Reshaping a minibinder against LIM domain only protein 3

The starting design was an 84-residue minibinder that lay against LIM domain only protein 3 with one helix and three strands.

The target sequence: SPDFIQLGSSHAALVQPDTKPKGCAGCNRKIKDRYLLKALDKYWHEDCLKCACCDCRLGEVGSTLYTKANLILCRRDYLRLFGVTGNCAACSKLIPAFEMVMRAKDNVYHLDCFACQLCNQRFCVGDKFFLKNNMILCQTDYEEGLMKEGYAPQVR

The starting binder: MRRLHVRLLLGILFYTEDENGEPTLLENDFTLEKDIDVPDDTSEEDFYIIVLARFLNEIERTKDRIRRRYGVRPLEYKMQIIVQ

Co-folded model of the target and the binder:
């Protein structure tokens, strides 16, 4: 099943019945307004059913809301948090969209996996890194590779 | 729900070329702060996601500033969360 609900007229702007006021799931206060929203088996003020990231209202007809990690999100922000970037070129595991990545050519890496692929030394700010044969190398290993191939160290 | 003051230390990493055309990794650091409401029984995994969600627009605006200033697309960011 998808992690989303597309709101129709039955979810938005319901006329509150002549009964005890319902509690709002967003603010935990009684809803005294004439209209309320019913979504996720709960009741909401119109302003309280909103995206946790951008505060856009999600109670309008045609809106889609997503739930995950105890958050309510619009589609854009759901994808920004829970979409995927791709697979790490070093460890082959999937990288969620919210995680830090480094990119080199067509490859993406977890930040912790962005290290010299021969010595596993991570790079400090200001360090140079080199791309050789689709491998990320520190300066030392790059230069040693060139010497083993019969080249003097040189800039690409 | 509990209200927390959160400091987010944001390091924006980007790739540029030095004067010899060689790639160099650089970082610009920023501090973002706000009060956020977090459910009382939030797991550690959900907590990081909630903080990210609350700062997501500010993070993207900060990346945009780097893009405009250096003419490059930021590679990504690293994040450290401090609760006070």
């Amino acid at each position: 099943s998808p992690d989303f609900i597309q709101l129709g007229s039955s979810h938005a702007a319901l006329v509150q019945p002549d009964t005890k006021p319902k509690g709002c799931a967003g603010c935990n206060r009684k809803i005294k307004d004439r209209y309320l929203l019913k979504a996720l088996d709960k009741y909401w003020h119109e302003d309280c059913l909103k995206c946790a990231c951008c505060d856009c209202r999600l109670g309008e007809v045609g809106s889609t809301l997503y739930t995950k990690a105890n958050l309510i999100l619009c589609r854009r922000d759901y994808l920004r948090l829970f979409g995927v970037t791709g697979n790490c070129a070093a460890c082959s595991k999937l990288i969620p969209a919210f995680e830090m990545v480094m990119r080199a050519k067509d490859n993406v890496y977890h930040l912790d996996c962005f290290a010299c692929q021969l010595c596993n030394q991570r790079f400090c700010v200001g360090d140079k890194f080199f791309l050789k044969n689709n491998m990320i190398l520190c300066q030392t290993d790059y230069e040693e590779g060139l010497m083993k191939e019969g080249y003097a160290p040189q800039v690409r | 729900m509990r209200r927390l003051h959160v400091r987010l230390l944001l390091g924006i990493l980007f790739y540029t070329e030095d004067e010899n055309g060689e790639p160099t990794l650089l970082e610009n650091d920023f501090t973002l702060e706000k009060d956020i409401d977090v459910p009382d029984d939030t797991s550690e995994e959900d907590f990081y996601i909630i903080v990210l969600a609350r700062f997501l627009n500010e993070i993207e605006r900060t990346k945009d500033r780097i893009r405009r200033r250096y003419g490059v697309r930021p590679l990504e960011y690293k994040m450290q969360i401090i609760v006070q």

The binder's helix set I49, I50, L52, A53 and L56 against a largely hydrophobic patch that included target A69, L71, L81, F82 and F98. Its third strand lay by target M100 and V101, its first reached target M102, L111 and F129, and its second ran beside target V125 and G126. Binder D18 and E22 formed salt bridges with target K128.

All structures and effects on binding described here were computed, not measured. Each step made substitutions in the best design so far, the incumbent, and they were carried forward only if the variant came out ahead.

The first step, L13Y with L25V, had no clear effect on predicted binding. Leucine 13 had rested against target M102 and L111, whereas the tyrosine found no lasting partner. Position 25 gave up its backbone hydrogen bond to target G126 and only grazed target V125. The contacts did not explain why these losses cost so little, and the starting design remained the incumbent.

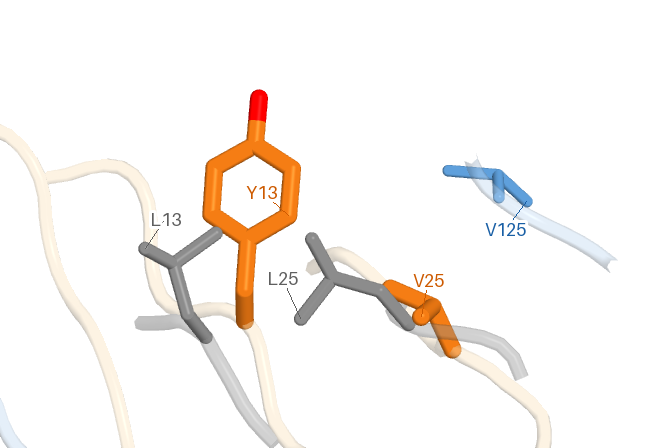
L25V and L13Y, shown with target V125 and the old binder laid onto the new pose, with old side chains in gray, new ones in orange and target residues in blue. Throughout, dashed lines are the polar contacts of just the one model drawn; the description keeps to bonds found in a majority of the models.

The L56V variant's modelled binding paralleled the incumbent's. The shorter helix side chain still met target R80 and L81 and added target C53, while binder E22 lost its salt bridge. Either aliphatic residue seemed able to cover this spot, and leucine stayed.

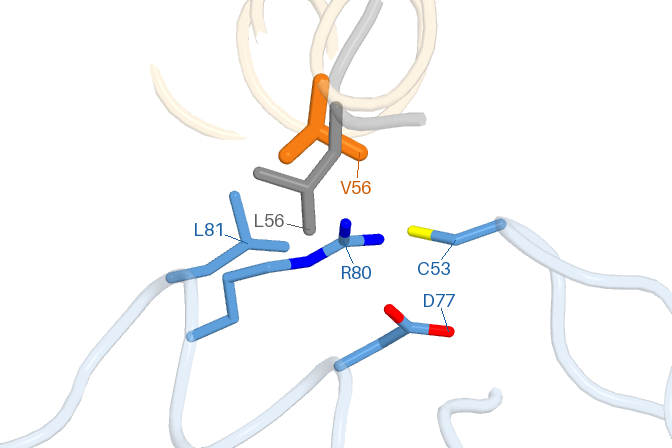
L56V with target C53, D77, R80 and L81.

The predicted affinity with E22G roughly equalled that of the incumbent. Removing the carboxylate from the second strand ended its salt bridge to target K128, but neighbouring binder P23 gained a backbone hydrogen bond to target F129. One may have offset the other, and the substitution was not kept.

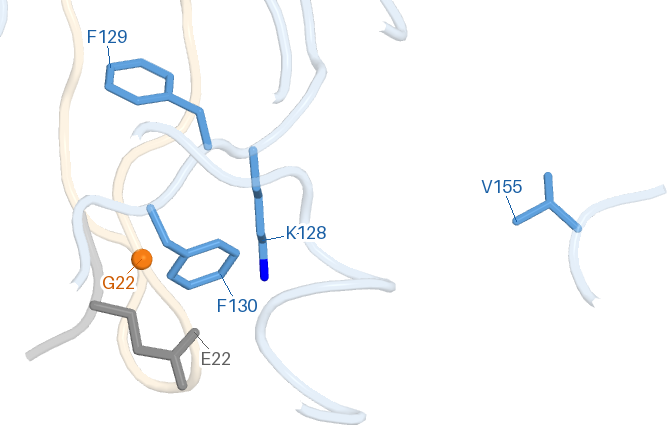
E22G with target K128, F129, F130 and V155.

Pairing I49L with E76D was a probable wash in the prediction. On the helix, position 49 held on to target F82 and traded target A69 for F98. On the third strand, the shorter acid stayed against target V101 and hydrogen-bonded to its backbone. Both substitutions preserved the local chemistry, and neither was adopted.

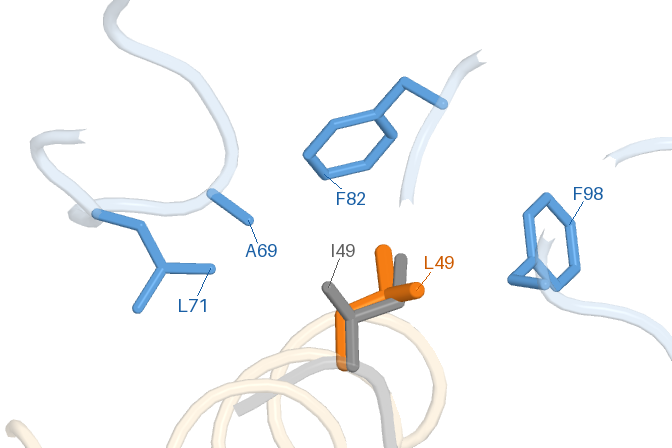
I49L with target A69, L71, F82 and F98.

The L75M variant was computed to bind about as tightly as the incumbent. Leucine, on the third strand, had only brushed target V101, M102 and R103, while the longer, more flexible methionine settled against the latter two. The closer fit brought no evident advantage, so leucine remained.

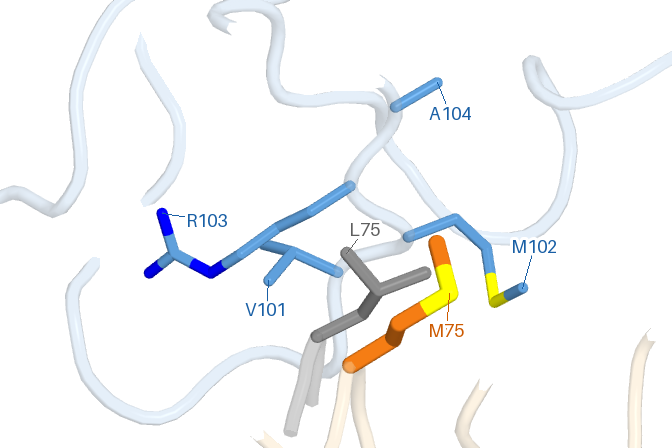
L75M with target V101, M102, R103 and A104.

Carrying E27K and E76V, the modelled complex appeared about as stable as the incumbent. Position 27 leaned on target V125 with either charge, suggesting that the contact relied on the side chain's hydrocarbon stem. Position 76 shifted from target V101 to M100, and binder E22 lost its salt bridge. The starting design still stood.

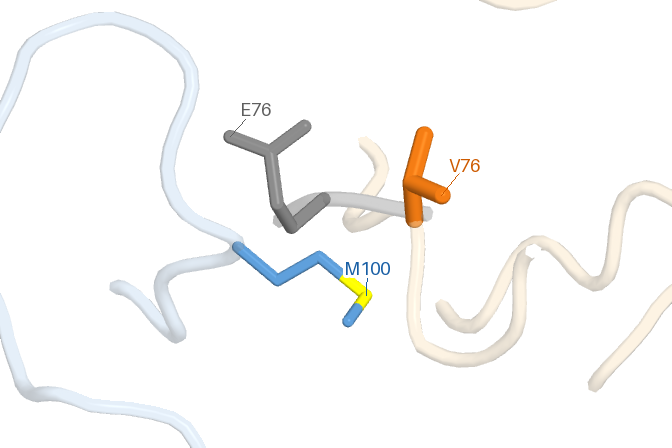
E76V beside target M100, with the old binder laid onto the new pose.

P39D had essentially no effect on predicted binding. Proline and aspartate alike only skimmed target N70 from a binder loop, probably too lightly for the added charge to matter. Proline was retained.

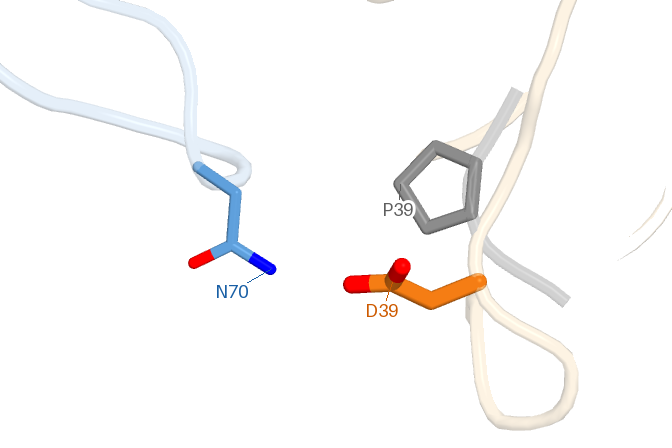
P39D beside target N70.

In modelled binding, the variant with Y15F and E76G outperformed the incumbent. The first-strand ring shed its hydroxyl but stayed against target F129, while glycine 76 kept only a trace of the glutamate's contact with target V101. Binder I49 also drew away from target A69. No new contact accounted for the gain, and neither substitution could be credited alone. Both entered the new incumbent.

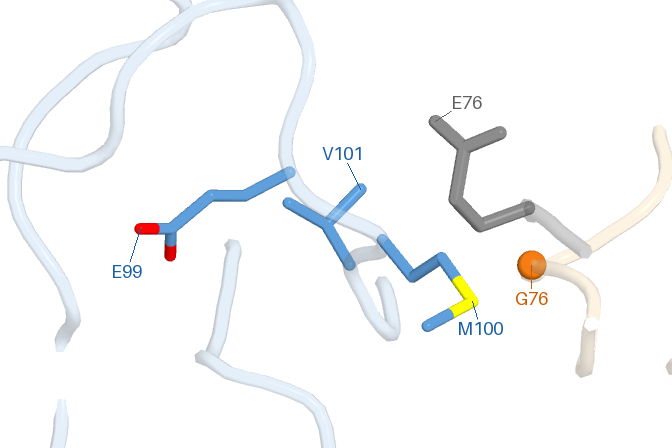
E76G with target E99, M100 and V101.

The predicted affinity conferred by F15I and A53G trailed that of the incumbent. Isoleucine still reached target F129. Glycine 53 lost the alanine's faint contacts with target A52 and L71, and binder L56 parted from target C53. Glycine tends to destabilize helices, which may have contributed, though the substitutions were not tested apart. Both were dropped.

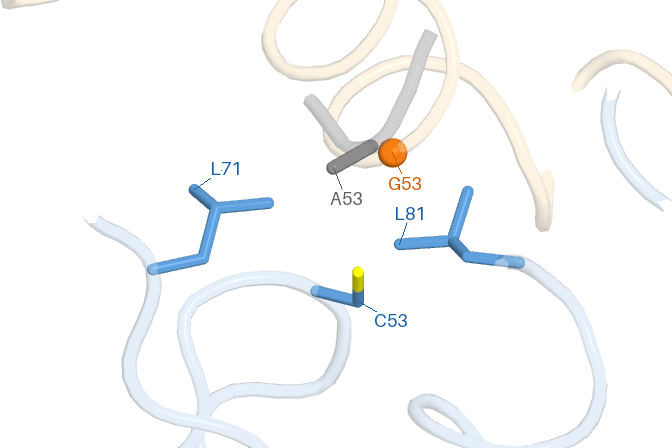
A53G with target C53, L71 and L81.

F15P on its own was a probable improvement in the prediction. Proline largely withdrew from target F129, where the phenylalanine had rested. Binder P23 and L25 now met that target residue instead, and P23 formed a backbone hydrogen bond with it. Removing the bulky side chain may have let the second strand close in. This variant became the incumbent.

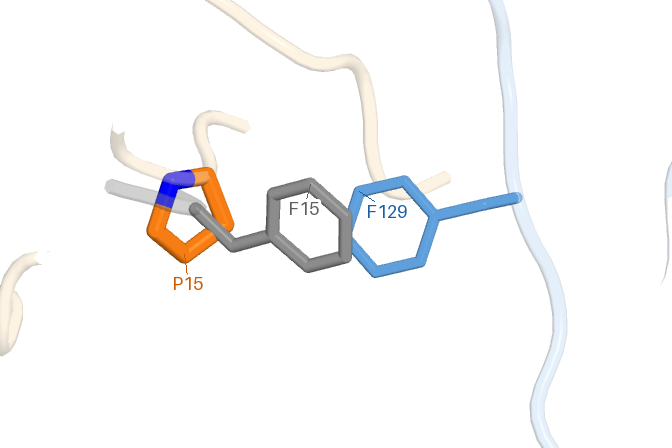
F15P beside target F129.

The variant with I49T and L75A was computed to bind less tightly than the incumbent. Threonine brought a hydroxyl to the hydrophobic patch, keeping target F82 but exchanging target F98 for A69. Alanine 75 retained target M102 but lost the leucine's reach to target F129 and its backbone hydrogen bond to target R103. Binder P23 also lost its backbone bond. Either substitution could have been responsible, and neither was kept.

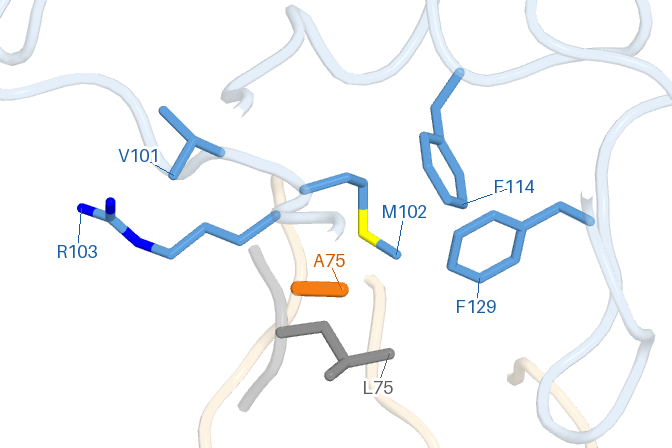
L75A with target V101, M102, R103, F114 and F129.

Carrying L13W and L75V, the modelled complex appeared far less stable than the incumbent. The large tryptophan met target L111 in place of M102, and valine 75 lost both target F129 and the backbone bond to target R103. Binder E22's salt bridge and P23's backbone bond went too. Added bulk at 13, shorter reach at 75, or both may have shifted the strands. The pair was discarded.

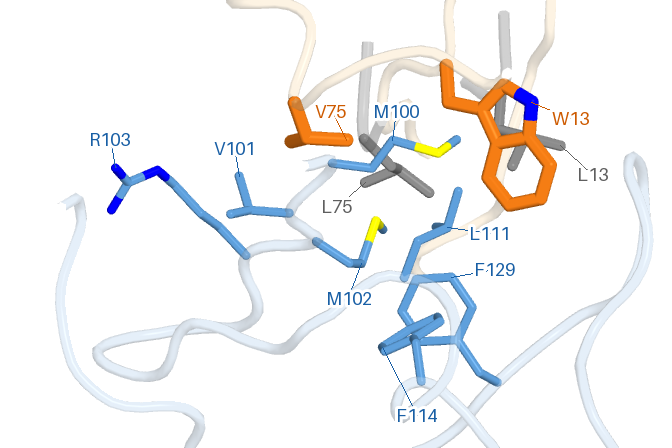
L75V and L13W with target residues including M102, R103, L111 and F129.

E27F with I50S had a strongly unfavorable effect on predicted binding. Phenylalanine made fuller contact with target V125 than glutamate had, but the small, polar serine nearly let go of target L71, which isoleucine had covered. Binder P23 left target F129, and binder R73 came close to the like-charged target R103. Uncovering the target leucine was a plausible cause, though not an isolated one, and the incumbent stayed.

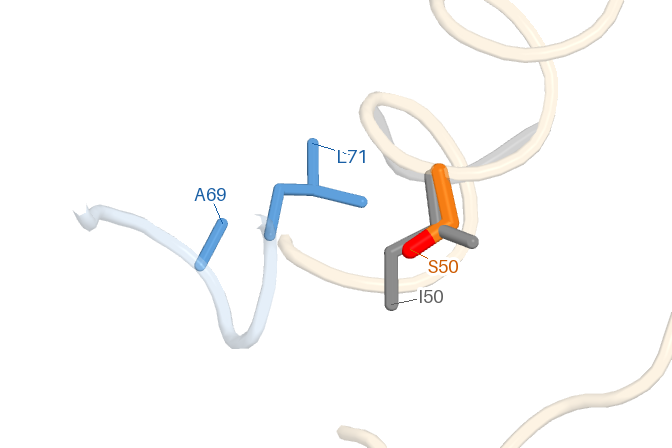
I50S with target A69 and L71.

In modelled binding, the L52I and G76Y variant underperformed the incumbent by a wide margin. Isoleucine 52, branched closer to the backbone, kept little of the leucine's contact with target L81 and F98. Tyrosine 76 reached target M102 and L111, while binder L13 lost target M102 and binder P23 lost target F129. The ring may have displaced useful contacts, or the helix may have fitted less well. Neither substitution was retained.

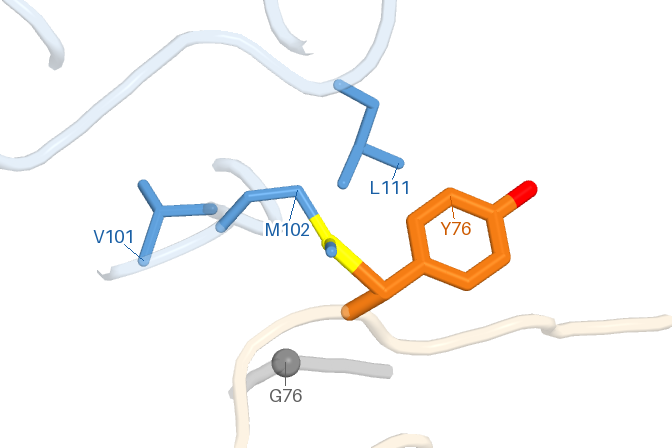
G76Y with target V101, M102 and L111.

The predicted affinity with L52F and L75K fell far below the incumbent's. The leucines had lain against hydrophobic target residues, L81 and F98 for the first and M102 and F129 for the second. The variant could not be placed reliably on the target, so its contacts were unknown. Crowding by the ring or a charge in nonpolar surroundings were only possibilities, and the pair was set aside.

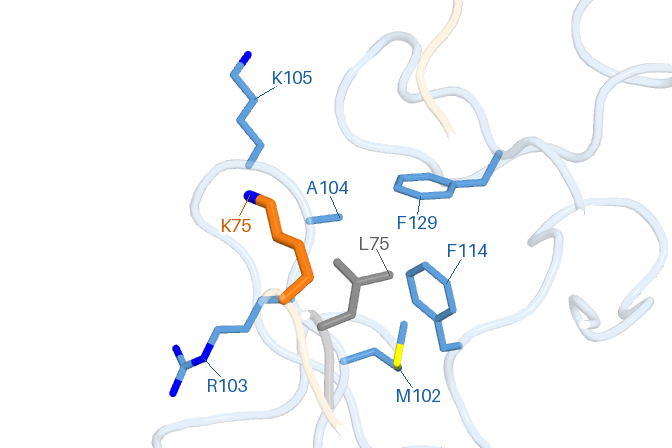
L75K with target residues including M102, R103, K105 and F129.

R54Y came out of the prediction as a probable wash. Tyrosine rested against target A52, which the arginine had scarcely reached from the incumbent's helix. Covering so small a side chain apparently added little, and arginine stayed.

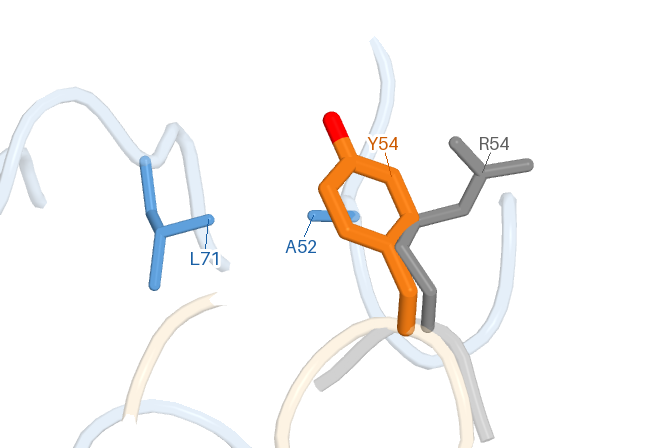
R54Y with target A52 and L71.

The variant with E22M and P23Y was computed to bind more tightly than the incumbent. Methionine gave up the salt bridge but still lay along target K128 and F130, and added target F129 and Y142. Tyrosine preserved the backbone bond and contact with target F129 and extended to target L131. Binder T24 gained a hydrogen bond to target K128 as binder D18 lost its salt bridge. Broader nonpolar coverage seemed to outweigh the lost charge pairs, although each substitution's share was unknown. Both were carried forward.

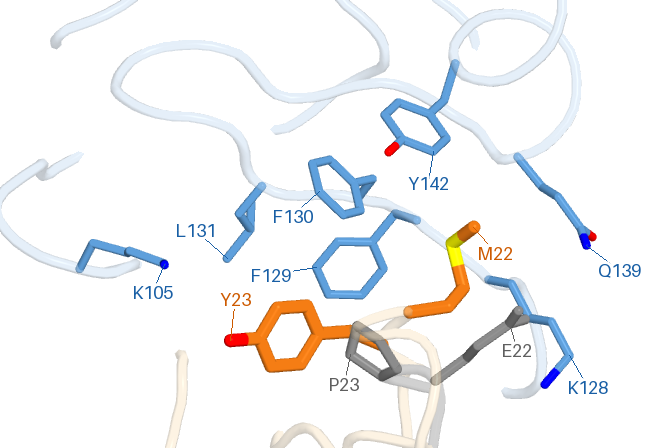
E22M and P23Y with target residues including K128, F129, F130, L131 and Y142.

With L75M tried again in this background, the modelled complex appeared about as stable as the incumbent. Methionine kept the leucine's contacts with target M102 and A104 and its backbone bond to target R103, and added packing against target R103, F114 and F129. Binder M79 lost target M100. As before, the longer reach brought no clear benefit, and leucine stayed.

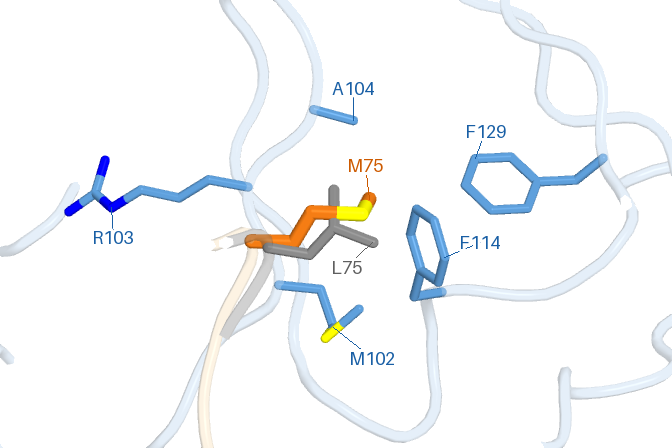
L75M with target M102, R103, A104, F114 and F129.

The best design overall therefore carried Y15P, reached by way of phenylalanine, along with E22M, P23Y and E76G. It was predicted to bind far better than the starting design, and its interface was modelled with confidence.

The final binder: MRRLHVRLLLGILFPTEDENGMYTLLENDFTLEKDIDVPDDTSEEDFYIIVLARFLNEIERTKDRIRRRYGVRPLGYKMQIIVQ

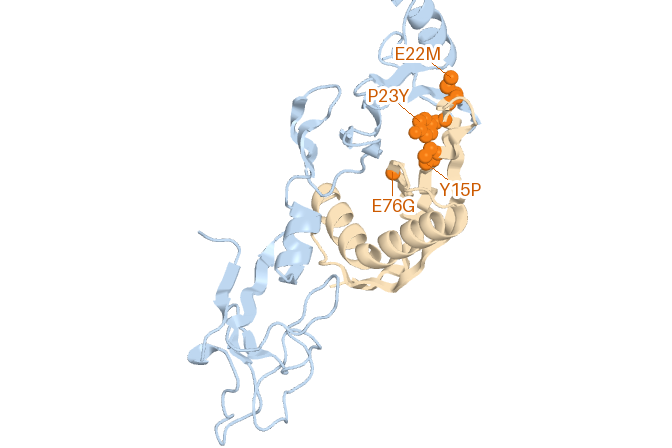
The whole final complex, with the target in pale blue, the binder in pale orange and side chains that differ from the start as orange spheres.

The predictions favored a binder that combined hydrophobic packing with backbone hydrogen bonds to this target. On the helix, that meant aliphatic side chains at binder 49, 50, 52 and 56 over target L71, L81, F82 and F98, with alanine at 53 and hydrogen bonds from binder Y48 and N57. On the second strand, it meant large, mostly nonpolar side chains at 22 and 23 to cover target F129, F130, L131 and Y142, with compact proline at binder 15 on the first strand. Salt bridges to target K128 were dispensable. The backbone bond from binder 23 to target F129 vanished in several variants predicted to be weaker, although gaining it did not always bring improvement. On the third strand, leucine or methionine suited position 75 beside target M102 and R103, and position 76 needed no side chain.

The things to avoid were less certain, because every predicted loss came from paired substitutions. The disfavored variants included those with small polar residues at binder 49 or 50, glycine at 53, isoleucine or phenylalanine at 52, a short or charged side chain at 75, tryptophan at 13 or tyrosine at 76.